# A nanobody against an Lrp/AsnC family regulator

The surface this nanobody covers combines a helical face, a neighboring β-strand and adjoining loops. It belongs to an Lrp/AsnC family transcriptional regulator from Clostridia.

Target sequence: MEKLLKILEGNARISLEDMATMINEAPETVAMKMDQMQKAHIINGYRALIDWEKAGVAHVQAIIELRVTPRRDCGFDEVAATIANFEEVDSVLLMSGGYDLSLVVKGTSFQDIALFVAKRLSPIEGVLSTATHFVLKTYKKDGVLYGDEMKDEREYQ

Starting nanobody (VHH): EVQLVESGGGLVQPGGSLRLSCAASGFTVSTNYMAWFRQAPGKEREFVAESPSADKINYGASVVGRFTMSRDDSKNTVYLQMNSLRAEDTAVYYCAAQVEVEPGSYEFYWGQGTLVTVSS

Co-folded model of the target and the binder:
């Protein structure tokens, strides 16, 4: 069970047959386990890891730190749920340390993200402060290297 | 230290006018995003006006044609001129700024607010 998930995390496009061989189980058993894990929300989805710069598509990200009013009646969950509903928001994490929520936000330009923060995030009831840090370059994300330099093309004979 | 201090709120009759001021310190208003928001009792904060750059000012639909945002760079101050005031304009008015504190890093700041009450 854990072995299946670790293999899948590294290669979500692995064939059923190859997975079955690697974990020494029948393909039918592997298929059933994967279906059960999806229905139980142990596996929550699949997505491609895309280098948008190489694709020639305008796509930028920012990391946003939020400080949120300590609410006597609901904690952080209501604000986090409200924020998670925005299409622009790719990630919402409750943080230990000096700020309460960490967001990843996407847009077509840094100006679009800045306006989203100003107009949609900062005015939310309970949001005390925001700090926005634009992502200037991605080297590695979700275990995957980005950019030609990170793929080690500098071999000389 | 970044600070925004609003002033000019008060009681005014329907149809009247009022000018709000926002004095900024710790950054320059001319080179940063500035905005006005308002919050009526029991409602979410509502966008009123913004100045993303020196020559661009945008307004919320509920105030367009009645409110005018401006700035005085020599005093590092922004203004909100409110005309033809209505009861539904009653709210606490907040000045806001989005300030580049380091290259590629922005912080959003609020003033403490100034109360505007429109009633006869």
């Amino acid at each position: 069970m854990e072995k299946l998930l670790k293999i899948l995390e590294g290669n979500a496009r692995i064939s059923l047959e190859d997975m079955a061989t690697m974990i020494n189980e029948a393909p039918e058993t592997v298929a059933m386990k994967m279906d059960q894990m999806q229905k139980a929300h142990i596996i929550n989805g699949y997505r491609a890891l895309i280098d948008w710069e190489k694709a020639g598509v305008a796509h930028v990200q920012a990391i946003i730190e939020l400080r949120v009013t300590p609410r006597r009646d609901c904690g952080f969950d209501e604000v986090a749920a409200t924020i998670a509903n925005f299409e622009e928001v790719d990630s919402v994490l409750l943080m230990s340390g000096g700020y309460d929520l960490s967001l990843v936000v996407k847009g077509t330009s840094f100006q679009d993200i800045a306006l989203f923060v100003a107009k949609r995030l900062s005015p939310i009831e309970g949001v005390l402060s925001t700090a926005t840090h634009f992502v200037l370059k991605t080297y590695k994300k979700d275990g995957v290297l980005y950019g030609d330099e990170m793929k080690d093309e500098r071999e000389y004979q | 230290e970044v600070q925004l201090v609003e002033s000019g709120g008060g009681l005014v009759q329907p149809g009247g006018s009022l000018r709000l001021s926002c004095a900024a310190s710790g950054f320059t208003v001319s080179t940063n995003y500035m905005a006005w928001f308002r919050q009526a009792p029991g409602k979410e904060r509502e966008f009123v006006a913004e100045s993303p750059s020196a020559d661009k000012i945008n307004y919320g639909a509920s105030v367009v044609g009645r409110f005018t945002m401006s700035r005085d760079d020599s005093k590092n101050t922004v203004y909100l001129q409110m005309n033809s005031l209505r009861a539904e304009d009653t709210a606490v008015y907040y000045c806001a700024a989005q300030v580049e504190v380091e290259p590629g890093s922005y912080e959003f700041y609020w003033g403490q607010g100034t109360l505007v009450t429109v009633s006869s």

Numbering runs sequentially along each chain, without an antibody scheme. All structures and binding outcomes here are predicted by computation rather than measured.

The binder's CDR3 runs alongside the strand, pairing backbones with target T130, T132 and F134. Side chains from the CDRs and framework cover the target's helical A114, L115, A118, K119 and S122 and its loop residue P123. Each variant makes one edit to the working design, the best so far, and is compared with it.

## CDR3 between helix and strand, and CDR1

F108→E replaces a binder ring that rests on target A118 and S122 while its backbone hydrogen-bonds to that of target T130. The edit weakens predicted binding. The variant has no reliable placement, but a charge is probably costly where a nonpolar ring lay against the helix.

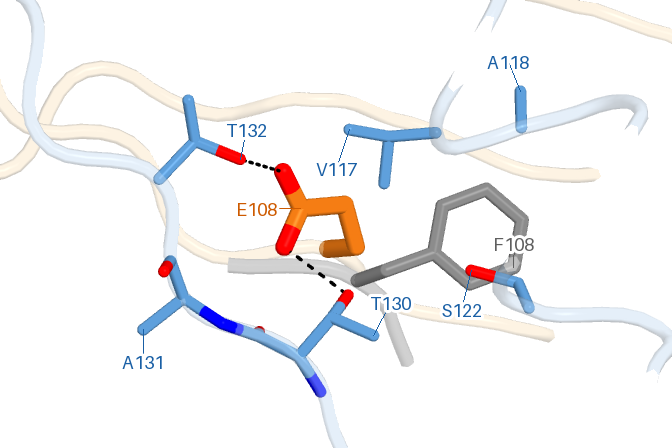
F108→E, with the old side chain gray, the new one orange, and target V117, A118, S122 and T130 to T132 blue. Only one of the repeated predictions is pictured each time, with dashes for its possible hydrogen bonds; the discussion ignores those that don't recur across predictions.

N32→S changes a CDR1 residue with no lasting target contact. It yields a binder predicted to grip about as firmly as the working design, which stays in place. Serine makes no steady contact either. Binder Q98 loses its hydrogen bond to the backbone of target A114, apparently at little cost.

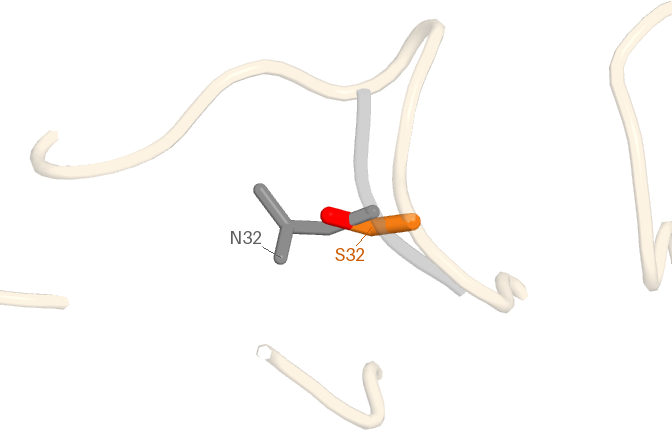
N32→S, with no target residue near enough to draw.

Next comes F108→W, enlarging the ring that lies on target A118 and S122. Modelled binding drops sharply. No dependable pose emerges; the indole may be too bulky for the space between helix and strand.

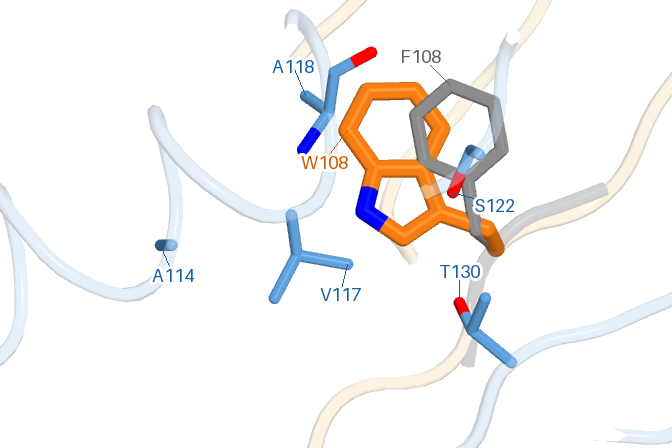
F108→W laid onto the working design's pose, near target A114, V117, A118, S122 and T130.

F108→Y adds only a hydroxyl to that same ring against target A118 and S122. Taken on its own, it appears to disfavor binding in the prediction. The pose is uncertain, though the site may accommodate a polar tip poorly.

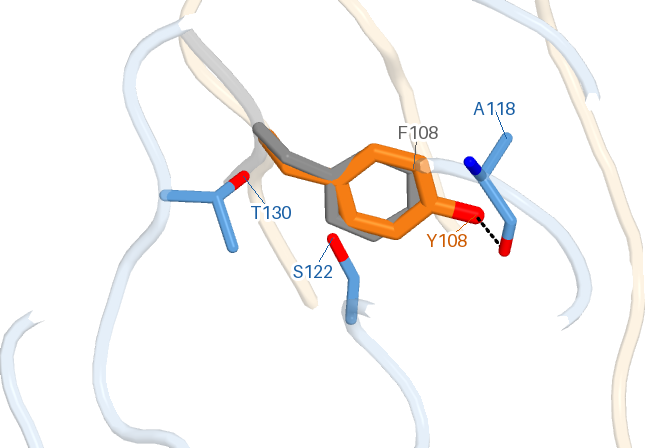
F108→Y beside target A118, S122 and T130.

## CDR2 and the helical face

E50→Q neutralizes the binder carboxylate that forms a salt bridge with target K119. The edit greatly weakens predicted binding, and the nanobody cannot be placed with confidence. Because glutamine has nearly the shape of glutamate, the missing charge is the likely cause.

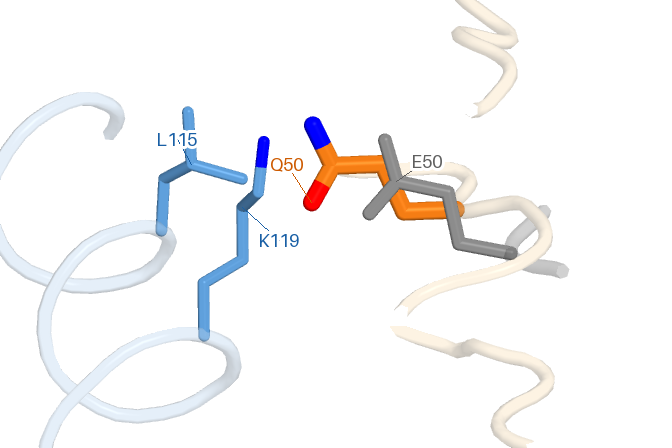
E50→Q beside target L115 and K119.

## CDR3 along the strand

S105→N replaces a binder serine that hydrogen-bonds to target H133. The resulting binder is expected to grip less firmly than the working design. Its contacts are unresolved. Asparagine can also form hydrogen bonds, but its longer reach may not suit this spacing.

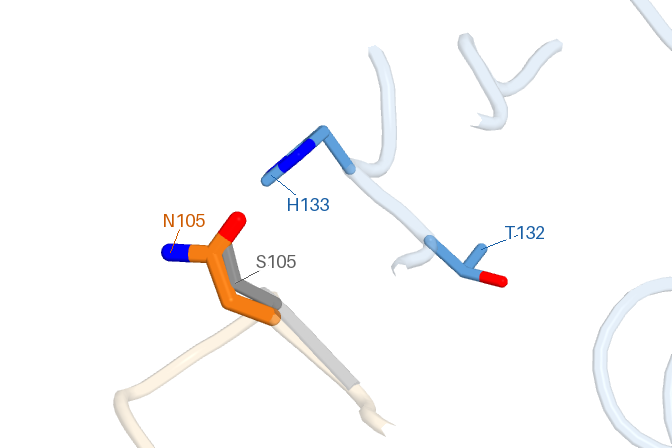
S105→N beside target T132 and H133.

E107→M exchanges a binder glutamate that leans on target A131. Computed binding rises, and M107 enters the working design. Methionine touches the same alanine, so the gain probably reflects better-matched chemistry: a methyl group offers nothing to a charge but suits a nonpolar neighbor.

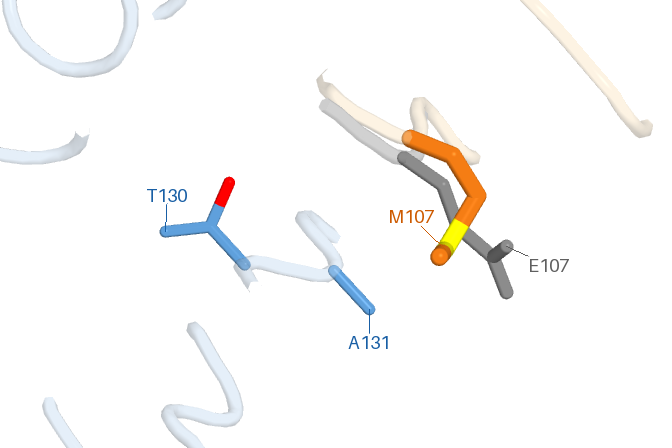
E107→M beside target T130 and A131.

Y106→K alters a binder residue whose ring meets target F134 and whose backbone pairs with target T132. By itself, the edit appears to disfavor modelled binding strongly. No trustworthy pose results. Lysine's charged end is presumably hard to accommodate beside the target's hydrophobic ring.

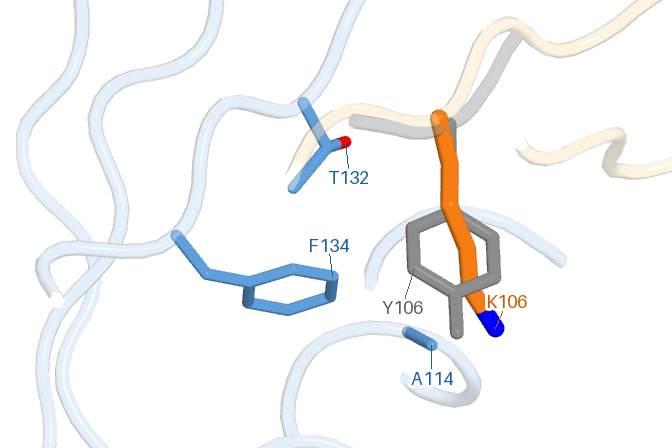
Y106→K among target A114, T132 and F134.

S105→G removes the binder side chain that bonds to target H133. This greatly weakens predicted binding and leaves the pose in doubt. Besides giving up the hydroxyl, glycine may loosen a segment that has to line up with the target strand.

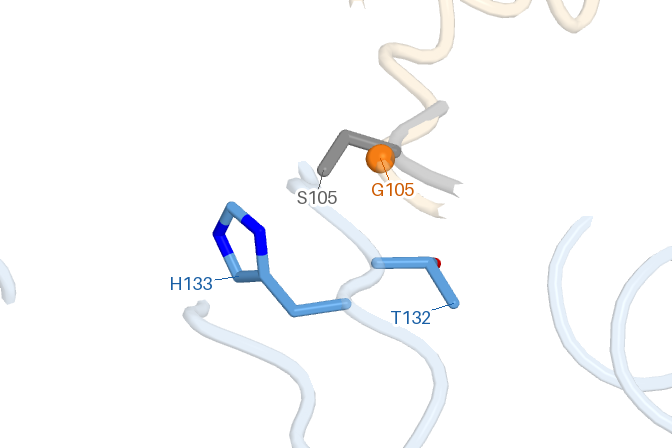
S105→G beside target T132 and H133.

S105→A also removes the hydroxyl that reaches target H133, but leaves a methyl group. It yields a binder predicted to hold less firmly than the working design. Alanine only grazes target T132 and H133. The loss is milder than with glycine, suggesting that both the hydrogen bond and backbone restraint matter.

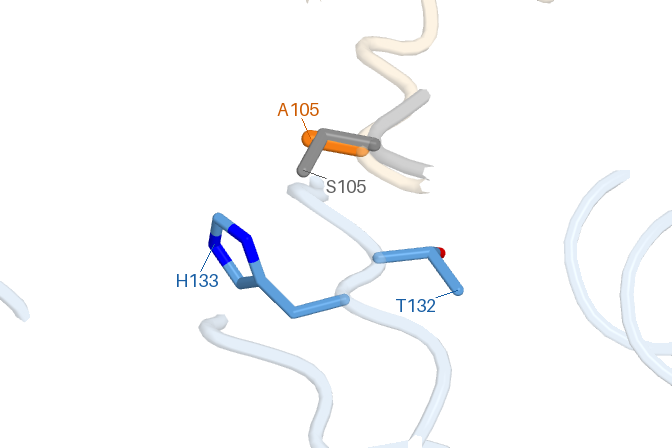
S105→A beside target T132 and H133.

## Side chains facing the helix

E50→R reverses the charge of the binder residue that now both lies against target K119 and forms a salt bridge with it. Modelled binding drops steeply, with no convincing pose. Repulsion is plausible, although the glutamine result suggests that losing the negative charge is damaging enough.

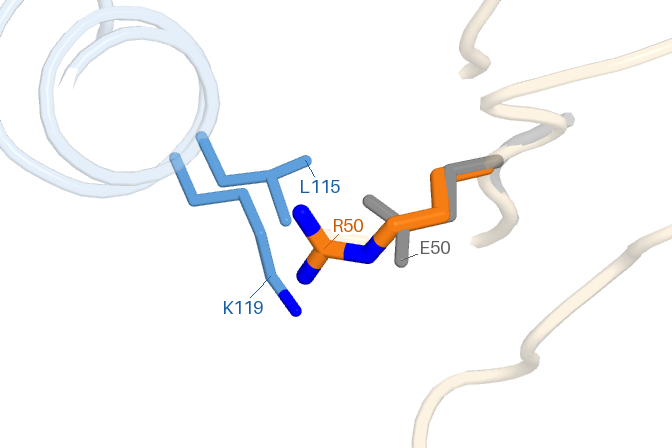
E50→R laid onto the working design's pose, near target L115 and K119.

F108→H puts a smaller, more polar ring where the binder meets target A118 and S122. Taken alone, it is predicted to disfavor binding strongly. Its placement is unreliable, but aromatic character evidently does not suffice; phenylalanine's size and hydrophobicity probably count too.

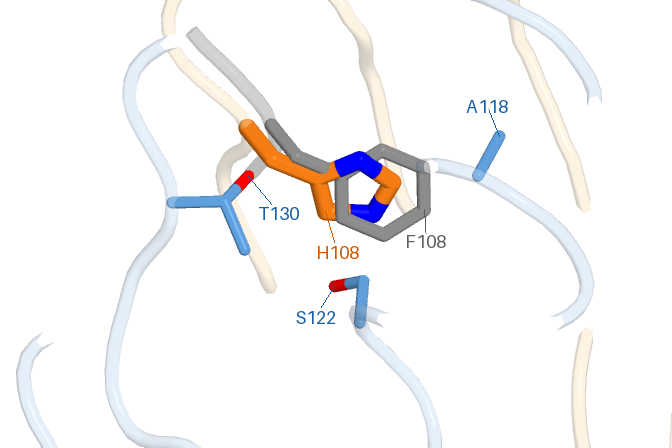
F108→H beside target A118, S122 and T130.

## The end of the strand, and CDR1

G104→Y adds a large side chain where the binder has only a backbone hydrogen bond with target F134. The edit greatly strengthens predicted binding and joins M107 in the working design. Tyrosine keeps that bond and settles against target F110, F134 and L136, while binder Y106 gains contact with target A114. Covering this hydrophobic patch likely explains the gain, perhaps helped by a less flexible backbone.

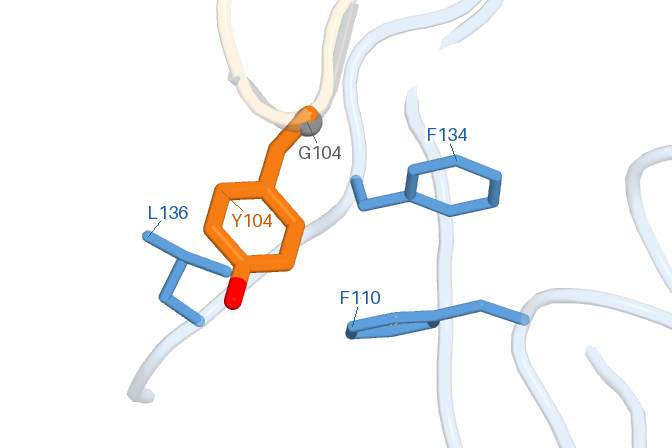
G104→Y among target F110, F134 and L136.

S105→G, now with Y104 next door, again removes the binder hydroxyl bonded to target H133. This binder is expected to grip far less firmly than the working design. Glycine merely brushes target T132, so the neighboring tyrosine seems unable to make up for the serine.

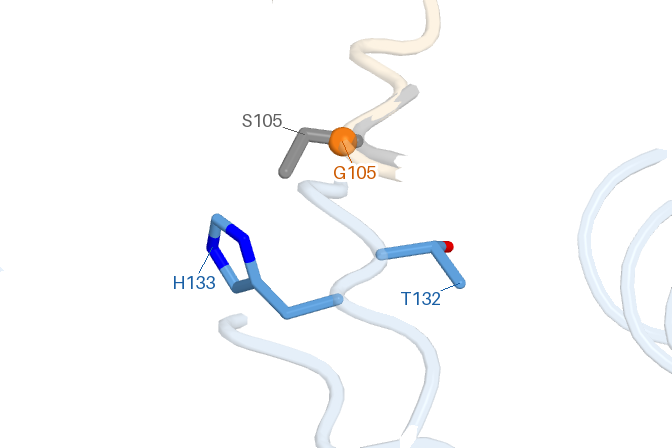
S105→G in the Y104 design, beside target T132 and H133.

T31→S trims a methyl group from a CDR1 residue that makes no consistent target contact. Computed binding holds roughly steady, and the edit is not kept. Serine does not engage the target either, which probably explains the indifference.

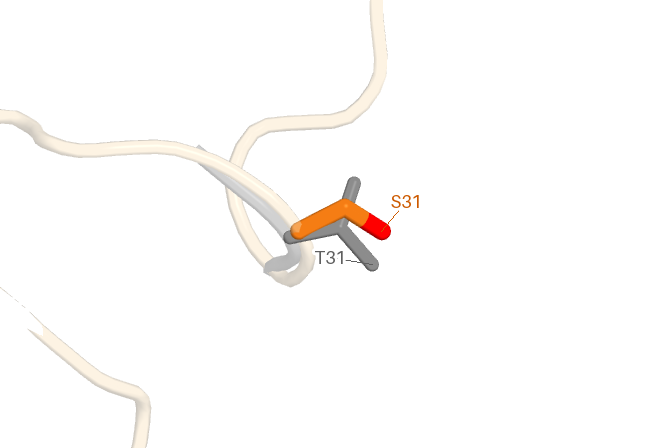
T31→S, with no target residue near enough to draw.

## The helix-facing side of CDR3

F108→L substitutes a branched aliphatic chain for the binder ring on target A118 and S122. On its own, it appears to disfavor predicted binding strongly. Leucine retains both contacts and the backbone bond to target T130, yet binder Y106 loses touch with target A114, and binder W110 with target P123. The phenyl ring may therefore help seat the surrounding interface.

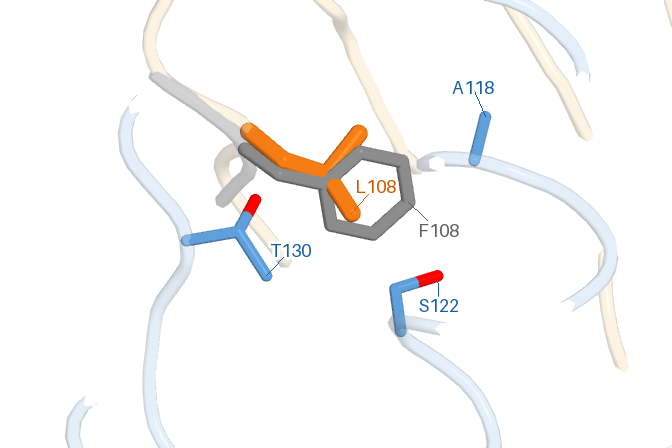
F108→L beside target A118, S122 and T130.

F108→Y, now alongside Y104 and M107, again adds a hydroxyl to the ring on target A118 and S122. It weakens modelled binding. Tyrosine preserves the old contacts and adds a hydrogen bond to the backbone of target A118, so contacts alone do not explain the loss. Stripping water from the hydroxyl may cost more than the bond repays.

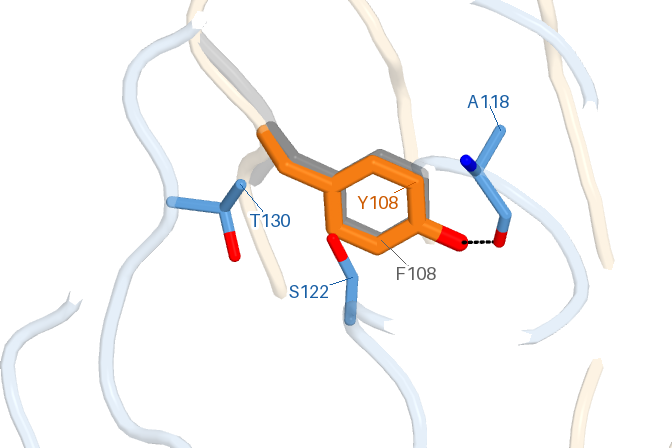
F108→Y in the Y104 design, beside target A118, S122 and T130.

Y106→L replaces a binder ring that now touches target A114 and F134. It yields a binder predicted to grip more firmly than the working design, and the edit is kept. Leucine maintains both contacts and the backbone bond with target T132, leaving no obvious explanation in the contacts. Together with the lysine result, this suggests a site that prefers a compact nonpolar group.

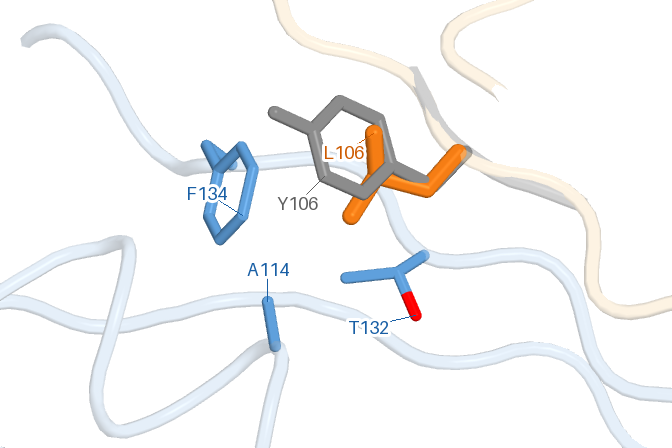
Y106→L among target A114, T132 and F134.

## The whole interface

The best design overall carries G104→Y, Y106→L and E107→M. It has a confidently modelled interface and is predicted to bind far better than the start.

Final sequence: EVQLVESGGGLVQPGGSLRLSCAASGFTVSTNYMAWFRQAPGKEREFVAESPSADKINYGASVVGRFTMSRDDSKNTVYLQMNSLRAEDTAVYYCAAQVEVEPYSLMFYWGQGTLVTVSS

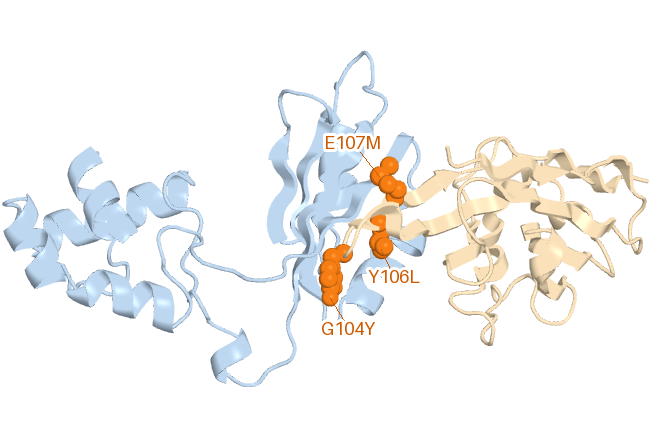
The final complex, with the target pale blue, the binder pale orange and the side chains changed from the start as orange spheres.

The predictions favor a CDR3 that pairs its backbone with the target strand and presents mostly hydrophobic side chains. On the binder, that means tyrosine at 104 over target F110, F134 and L136, leucine at 106 against target A114 and F134, and methionine at 107 on target A131. At 108, against target A118 and S122, phenylalanine outperforms every replacement tried.

They also favor keeping binder S105 for its hydrogen bond to target H133, and a negative charge at binder 50 for target K119. Binder positions 31 and 32 accept serine without evident benefit. The changes to avoid, on these predictions, are neutralizing or reversing the charge at 50, placing charge at 106 or 108, altering the ring at 108, and giving up the serine at 105, especially for glycine.